The target is a RES domain-containing protein from Streptococcus: MGDTQIPLYHCNHESVTSELMKGKLVISQHPNDDSWGGRGMYFWDNLGNARYWSKQKCGETKIVRCVVNFNFDDDILDLTDYYIESKFAKLLSLTGDFIKDKPIGKKIDYLCKNIGYKIVRFFGEYEQTPQTDLINDTNIPNKLTNKVKIIYCVKNNNLIISDFKEFEVKEL

The starting design is a 69-residue minibinder: GMSPEEQRETAARVRKLRRESMKLLDRSPSEADLAQFAILFAAPPDAETEAQLRVLLAHLQREDAERRQ

Predicted complex (target, then binder):
């Protein structure tokens, strides 16, 4: 049993979400993953983002929430922590030329393979997030943004998941 | 040589040793220790790498203990 339990949200077509509802992670590689966290199953940290961004998927989709269980000190590569990111940047610069010019997803895959991380957390940039009157209010400047999202990428099938719940992507 | 199962077991131990070393390197000011770790990080996950990682980890543990005193 790990010391960390987090509810996470995955949106996909039913062939994938039905497997997740049965407790089975679907770890896969897609071409665009090289610009993200690499090979894995991607999760949102909240239902609203899962719903909003599900509009980019073709066909009928569903959202599954599950509680993901892991040991925080052992199992996660947390790139939202600047000191962790900075240390790994230095490690990779010392490791050799074969990784220096690879896309970020390949670098993350290499780190996870060699250390055995089960899950990665990072900030994803979503420039297309619509402006709102609260955060994007141009009348009164502020330091907040709605264009950066917390994303989790699960790297292997060994991660413990539980407490499955399904949500529709449509809202009234 | 090693059987495929023994190879997998050795690789798993190497990954664990790398994780433990990285935890201590997060608190270490030593650039030399990080450079040595980088060599072992890029090395194949075989018995020689395992042995060298055990030596490095013991060194990191001693340095960490001294810093806590």
């Amino acid at each position: 049993m790990g010391d960390t339990q987090i509810p996470l949200y995955h949106c996909n077509h039913e062939s994938v979400t039905s497997e997740l509802m049965k407790g089975k992670l679907v770890i896969s590689q897609h071409p665009n993953d090289d610009s993200w966290g690499g090979r894995g199953m991607y999760f949102w940290d909240n239902l609203g983002n899962a719903r909003y961004w599900s509009k980019q998927k073709c066909g009928e989709t569903k959202i599954v929430r599950c509680v993901v269980n892991f040991n925080f000190d052992d199992d996660i590569l947390d790139l939202t922590d600047y000191y962790i990111e900075s240390k790994f940047a230095k490690l990779l610069s010392l490791t050799g030329d074969f990784i220096k010019d690879k896309p970020i997803g390949k670098k993350i895959d290499y780190l996870c393979k060699n250390i055995g991380y089960k899950i990665v957390r990072f900030f994803g940039e979503y420039e297309q997030t619509p402006q709102t009157d609260l955060i994007n209010d141009t009348n009164i400047p502020n330091k907040l943004t709605n264009k950066v999202k917390i994303i989790y990428c699960v790297k292997n099938n060994n991660l413990i998941i539980s407490d499955f719940k399904e949500f529709e992507v449509k809202e009234l | 040589g090693m059987s495929p199962e023994e190879q997998r077991e050795t690789a798993a131990r190497v990954r664990k040793l790398r994780r433990e070393s990285m935890k201590l390197l997060d608190r270490s000011p030593s650039e030399a220790d990080l450079a040595q770790f980088a060599i072992l990080f890029a090395a194949p996950p075989d018995a020689e790498t395992e042995a060298q990682l055990r030596v490095l980890l013991a060194h990191l543990q001693r340095e960490d203990a001294e810093r806590r005193q």

The site is a mostly helical surface of the target. It includes the hydrophobic residues Ile84, Phe88, Leu91, Leu94, Phe98, Tyr110, Leu111 and Ile115, along with polar Lys87, Lys90, Thr95 and Asn114, and a loop bearing Asp73 and Asp74. The binder meets it with the first two of its three helices. All structures and effects described here are computed, by comparing predicted interfaces, and none is measured.

## Position 19

What does R19W do to the starting design?

It is predicted to diminish binding. The binder's Arg19 rests against the target's Ile115 and hydrogen-bonds to its backbone. Tryptophan touches Ile115 and Asp74 but loses that bond, suggesting that a bulky ring is a poor substitute for a flexible hydrogen-bond donor here. The starting design stays.

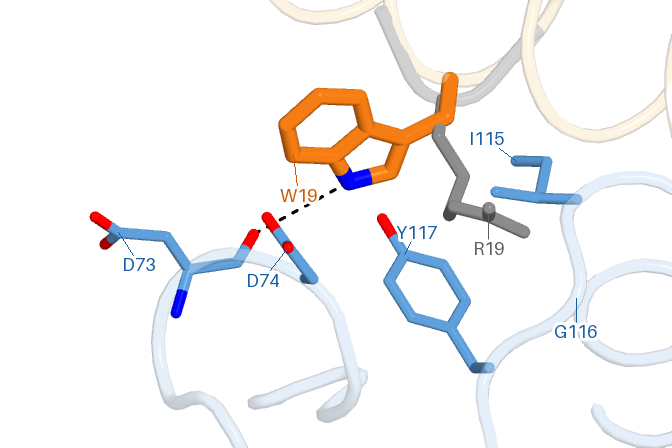
R19W, with the old side chain in gray, the new one in orange and target residues, including Asp74 and Ile115, in blue. These views use one predicted model apiece and draw its polar contacts as dashes; the text goes by what most predictions agree on, which may be fewer bonds.

## Position 26

How does D26Y fare, at the end of the first helix?

Predicted affinity increases. The binder's Asp26 only grazes the target's Lys87, whereas tyrosine lies against Ile84, Lys87 and Phe88, probably covering greasy surface that a short, charged side chain cannot. The binder's Ser28 also gains a backbone hydrogen bond with Lys87, and its Leu34 reaches the target's Leu91. D26Y is carried forward.

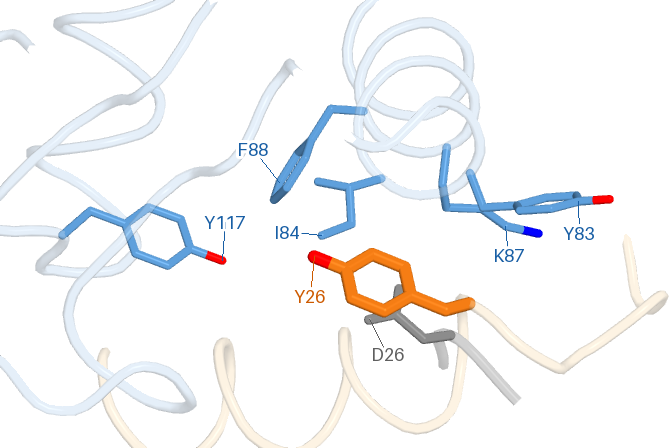
D26Y beside the target's Ile84, Lys87 and Phe88.

## Position 58

What follows from A58P, in the third helix?

This step is expected to enhance affinity. Neither residue has a lasting contact with the target, yet the binder's arginines gain some: Arg15 with Gly116, Arg18 with Ile115, and Arg19 through a hydrogen bond to the Asp74 backbone. Proline usually disturbs a helix, so any benefit is presumably indirect. A58P joins the best design so far.

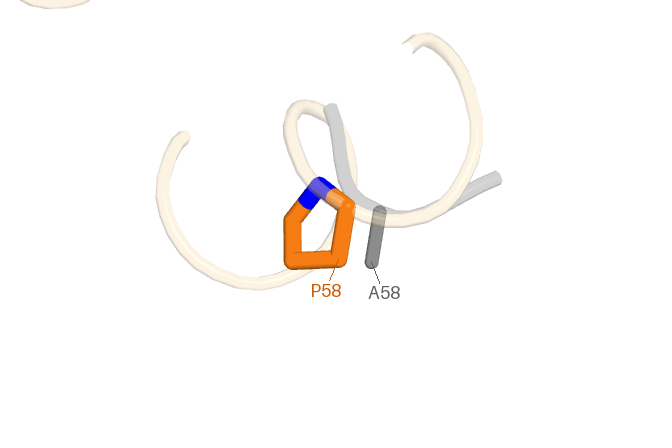
A58P, with no target residue close enough to be drawn.

## Positions 15, 19 and 42

What happens with R15N+R19H+A42Y?

The result is a large predicted loss, and the binder can no longer be placed reliably. Its Arg15 and Arg19 had covered the target's Asn114 to Tyr117 and Asp74, while Ala42 just brushed Thr95, Tyr110 and Asn114. Shorter side chains may fall short of the target, or tyrosine may crowd it, but the effects cannot be separated. None is kept.

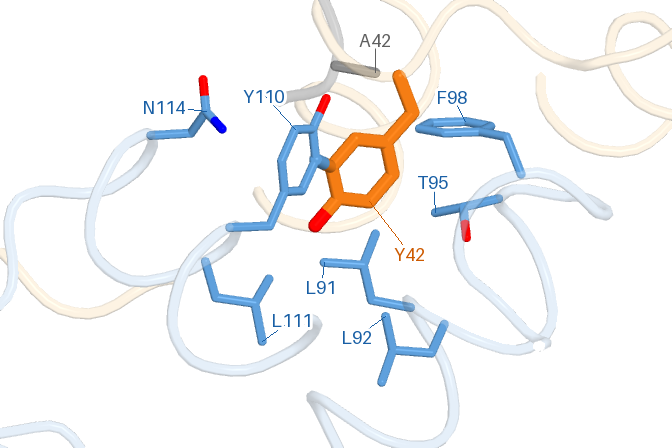
A42Y near the target's Thr95, Phe98, Tyr110 and Asn114.

## Position 41

What is the effect of F41L, in the second helix?

Predicted affinity decreases sharply. The binder's Phe41 nestles among the target's Leu91, Thr95, Tyr110, Leu111, Asn114 and Ile115. With leucine, no dependable complex emerges. The smaller side chain may leave this hollow underfilled in the present arrangement, and the design keeps Phe41 at this step.

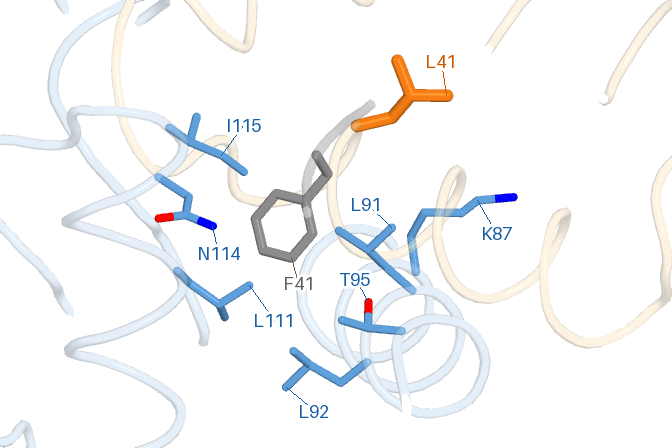
F41L laid onto the earlier design's pose, near the target's Leu91, Leu111 and Ile115.

## Position 56

How does the third helix respond to L56F?

Predicted affinity is essentially unchanged. Neither side chain engages the target, and the binder's Arg19 merely trades its hydrogen bond to the Asp74 backbone for a salt bridge with that residue. The mutation is not adopted.

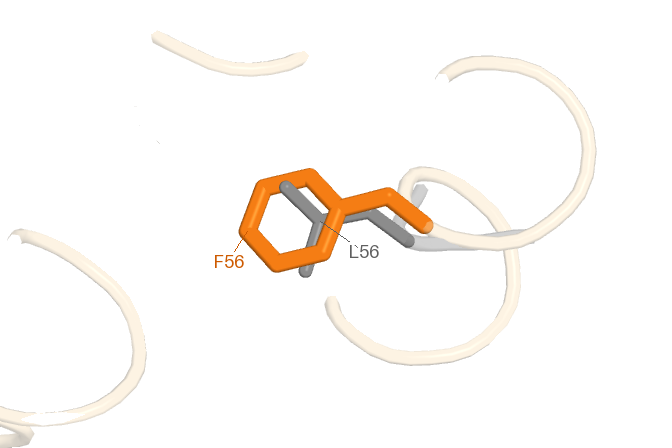
L56F, with no target residue near enough to show.

## Positions 19, 26 and 41

What comes of R19M+Y26R+F41K?

This is expected to be a much weaker binder, and its position on the target is uncertain. Methionine cannot make the side-chain hydrogen bonds of the binder's Arg19. Arg26 would bring positive charge near the target's Lys87, and Lys41 would put a charge among hydrophobic residues. Any of these could contribute, and all are dropped.

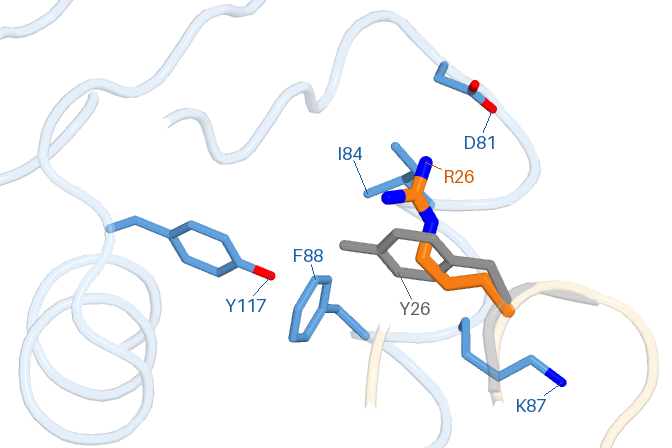
Y26R laid onto the earlier design's pose, near the target's Ile84, Lys87 and Phe88.

## Positions 26, 41 and 52

Where does Y26L+F41L+Q52R lead?

The combination is predicted to boost binding. The binder's Leu26 retains the target's Ile84 and Lys87 but gives up Phe88 and a hydrogen bond to Tyr117. Leu41 touches Leu91, Tyr110 and Ile115, and its backbone hydrogen bond shifts from Asn114 to Tyr110. Arg52 stays clear of the target.

Elsewhere, the binder's Met22 gains Leu91 and its Ala42 gains Phe98, although Arg15 and Arg19 shed some contacts. Since F41L alone gave a large predicted loss, the two leucines may together let the helices settle differently. All three mutations are carried forward.

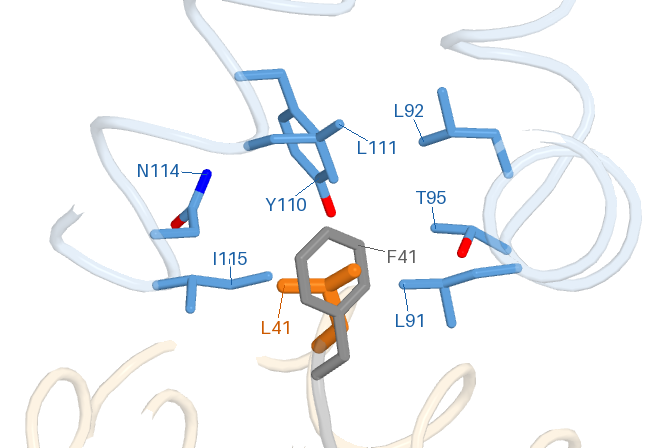
F41L among the target's Leu91, Tyr110 and Ile115.

## Position 15

What does R15I change?

It is expected to reduce affinity greatly, leaving no trustworthy placement. The binder's Arg15 had been lying against the target's Asn114. Short, branched isoleucine may lack the reach and polarity for this edge of the site, though one lost contact hardly explains so large an effect. Arg15 stays.

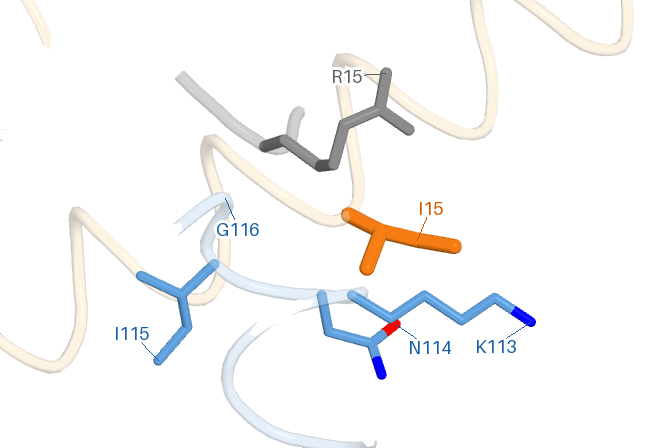
R15I laid onto the earlier design's pose, near the target's Asn114 and Ile115.

## Positions 20, 37 and 42

How does E20K+F37V+A42I compare with the best design so far?

It brings a large predicted loss. The binder's Glu20 sat near the target's like-charged Asp74, but lysine forms no salt bridge in its place. Val37 still touches Leu91 with a smaller side chain, and Ile42 meets Thr95 where alanine met Phe98. The second helix may fit less snugly, but no single mutation can be blamed, and the set is discarded.

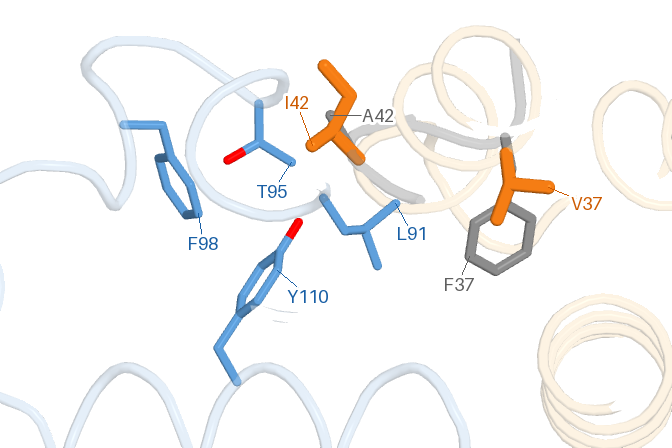
A42I and F37V facing the target's Leu91, Thr95, Phe98 and Tyr110.

## Positions 23, 25 and 37

What about K23R+L25T+F37Y?

Predicted affinity decreases. The binder's Arg23 preserves the salt bridge to the target's Asp74 and adds Asp73, Thr25 keeps the backbone hydrogen bond with Lys87, and Tyr37 still meets Leu91. The binder's Arg18 loses Ile115, but other contacts appear, so the contacts offer no clear explanation. These mutations are left behind.

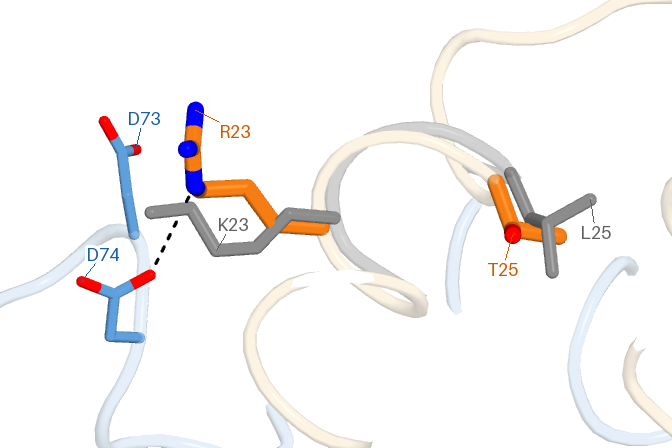
K23R and L25T, with the target's Asp73 and Asp74.

## Position 37

What is the result of F37W?

The design is expected to be a far weaker binder. Tryptophan keeps phenylalanine's contact with the target's Leu91 and adds Ile115, but the binder's Met22 loses Leu91 and its Arg18 loses Ile115. The larger ring seems to displace its neighbors from the same surface, so an added contact need not be a net gain. Phe37 remains.

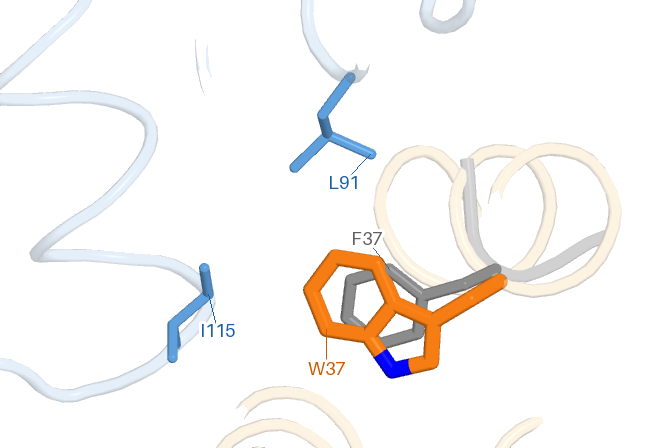
F37W next to the target's Leu91 and Ile115.

## Positions 46, 52 and 58

What does D46N+R52Q+P58A do?

Predicted binding holds about level. None of these binder positions touches the target consistently, and the only contact lost is between the binder's Met22 and the target's Leu91. Two of the mutations restore starting residues, which suggests that Arg52 and Pro58 are not essential in this background. The best design so far is unchanged.

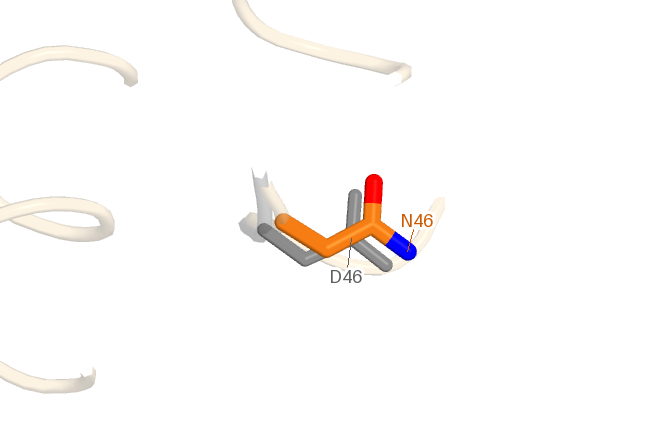
D46N, with no target residue within drawing range.

## Positions 23, 35 and 38

How does K23R+A35F+A38I turn out?

It is predicted to diminish binding. The binder's Arg23 maintains the salt bridge to Asp74, while Phe35 loses alanine's faint contact with the target's Leu94. Ile38 spreads from Leu94 to Leu91 and Thr95. Meanwhile the binder's Arg15 slips from Asn114 to Ile115 and Gly116, and Arg19 leaves Asp74. Added bulk may shift the binder, though the cause is not isolated. Nothing is carried forward.

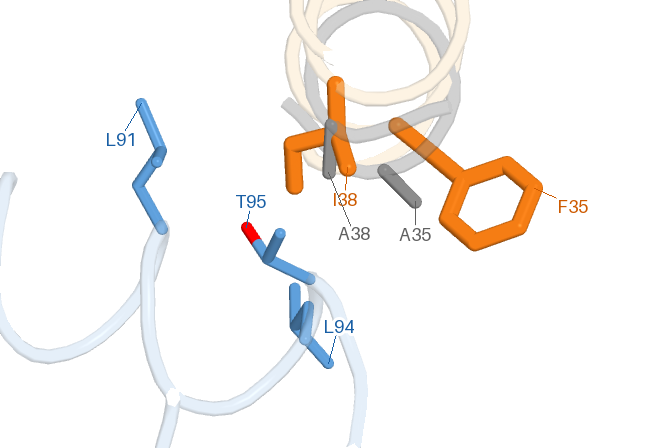
A38I and A35F opposite the target's Leu91, Leu94 and Thr95.

## Position 20

What happens when E20M is made alone?

Predicted affinity falls steeply, and the complex cannot be modelled with confidence. Removing the binder's negative charge from beside the target's Asp74 might seem helpful, so the contacts do not explain this. Glu20 may instead support its own helix, which is rich in positive residues. It is retained.

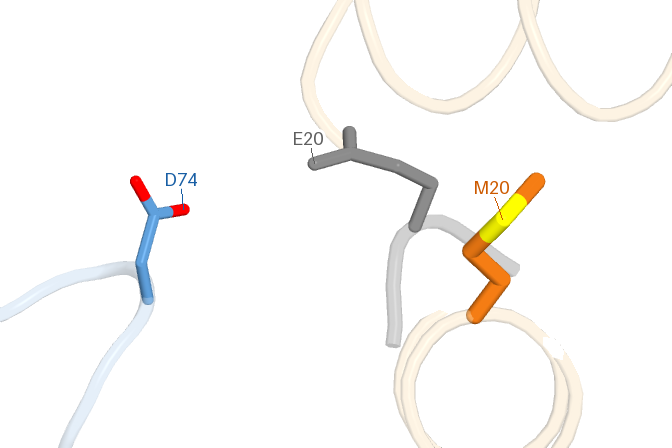
E20M laid onto the earlier design's pose, near the target's Asp74.

## Position 26 again

What does L26Y do in the current design?

It is expected to reduce affinity markedly. The binder's Leu26 had rested against the target's Ile84 and Lys87, and with tyrosine no reliable arrangement is found. Tyrosine brought a predicted gain alongside Phe41, but pairing it with Leu41 gives a large predicted loss both here and in the lone F41L step. The two positions appear to be coupled, and Leu26 stays.

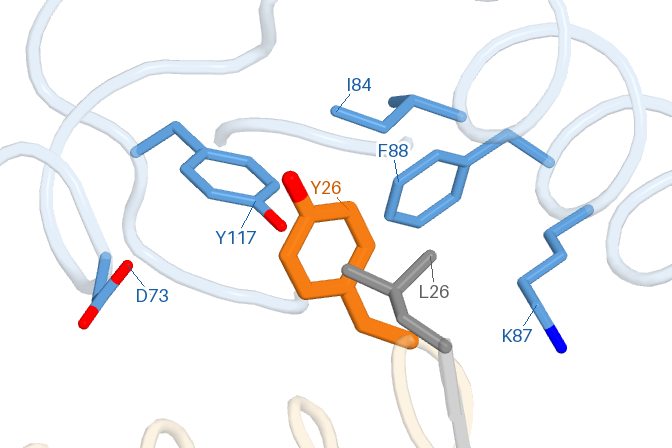
L26Y near the target's Ile84, Lys87, Phe88 and Tyr117.

## Position 20 again

And what is the effect of E20N?

It gives a large predicted loss, with no settled placement on the target. Asparagine is polar but, like methionine, removes the charge near the target's Asp74. This fits the idea that Glu20 matters to the binder's own helix, although the contacts cannot confirm it. Glu20 is kept.

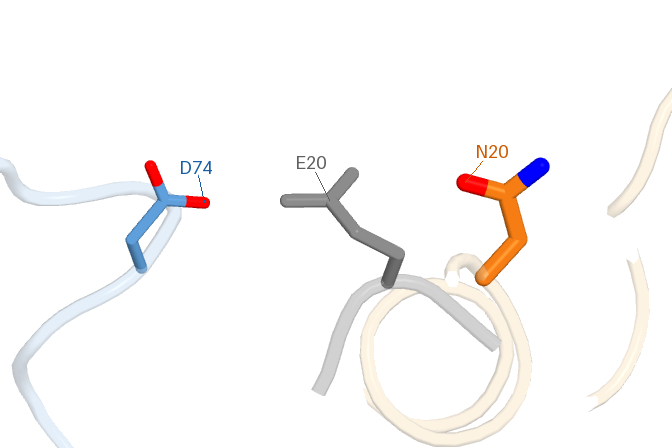
E20N laid onto the earlier design's pose, beside the target's Asp74.

## The final design

The best design overall comes from the Y26L+F41L+Q52R step and differs from the start by D26L+F41L+Q52R+A58P: GMSPEEQRETAARVRKLRRESMKLLLRSPSEADLAQFAILLAAPPDAETEARLRVLLPHLQREDAERRQ

It is expected to be a much stronger binder than the starting design, and its interface is predicted with confidence.

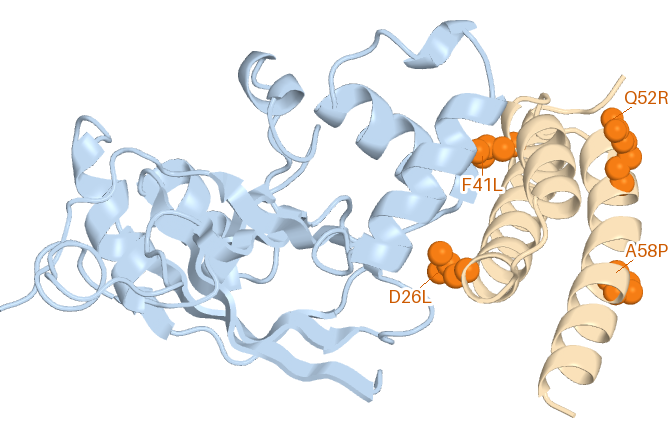
The whole final complex, with the target in pale blue, the binder in pale orange and side chains that differ from the start as orange spheres.

## What this target wants

The predictions favor a close-fitting hydrophobic center. The binder's Met22, Leu34, Phe37 and Leu41 gather around the target's Leu91, while Leu26 covers Ile84 and the side chain of Lys87. Positions 26 and 41 are best chosen together: two leucines do best, tyrosine with phenylalanine is workable, and Tyr26 with Leu41 is strongly disfavored. Phenylalanine is the preferred residue at 37. Alanine appears to suit 38 and 42, opposite Leu94 and Phe98, though larger residues were tried there only in combinations.

At the edge, the predictions favor long, positive side chains: the binder's Arg15, Arg18 and Arg19 along the target's Asn114 and Ile115, and Lys23 paired with Asp74. The binder's Leu25 and Ser28 add backbone hydrogen bonds with Lys87, and the third helix makes no steady contact.

The predictions argue against replacing Arg15 or Arg19, enlarging Phe37 to tryptophan and, more tentatively, putting charges at 26 and 41. They also favor keeping Glu20 despite the like charge nearby, since every design that replaces it shows a large predicted loss.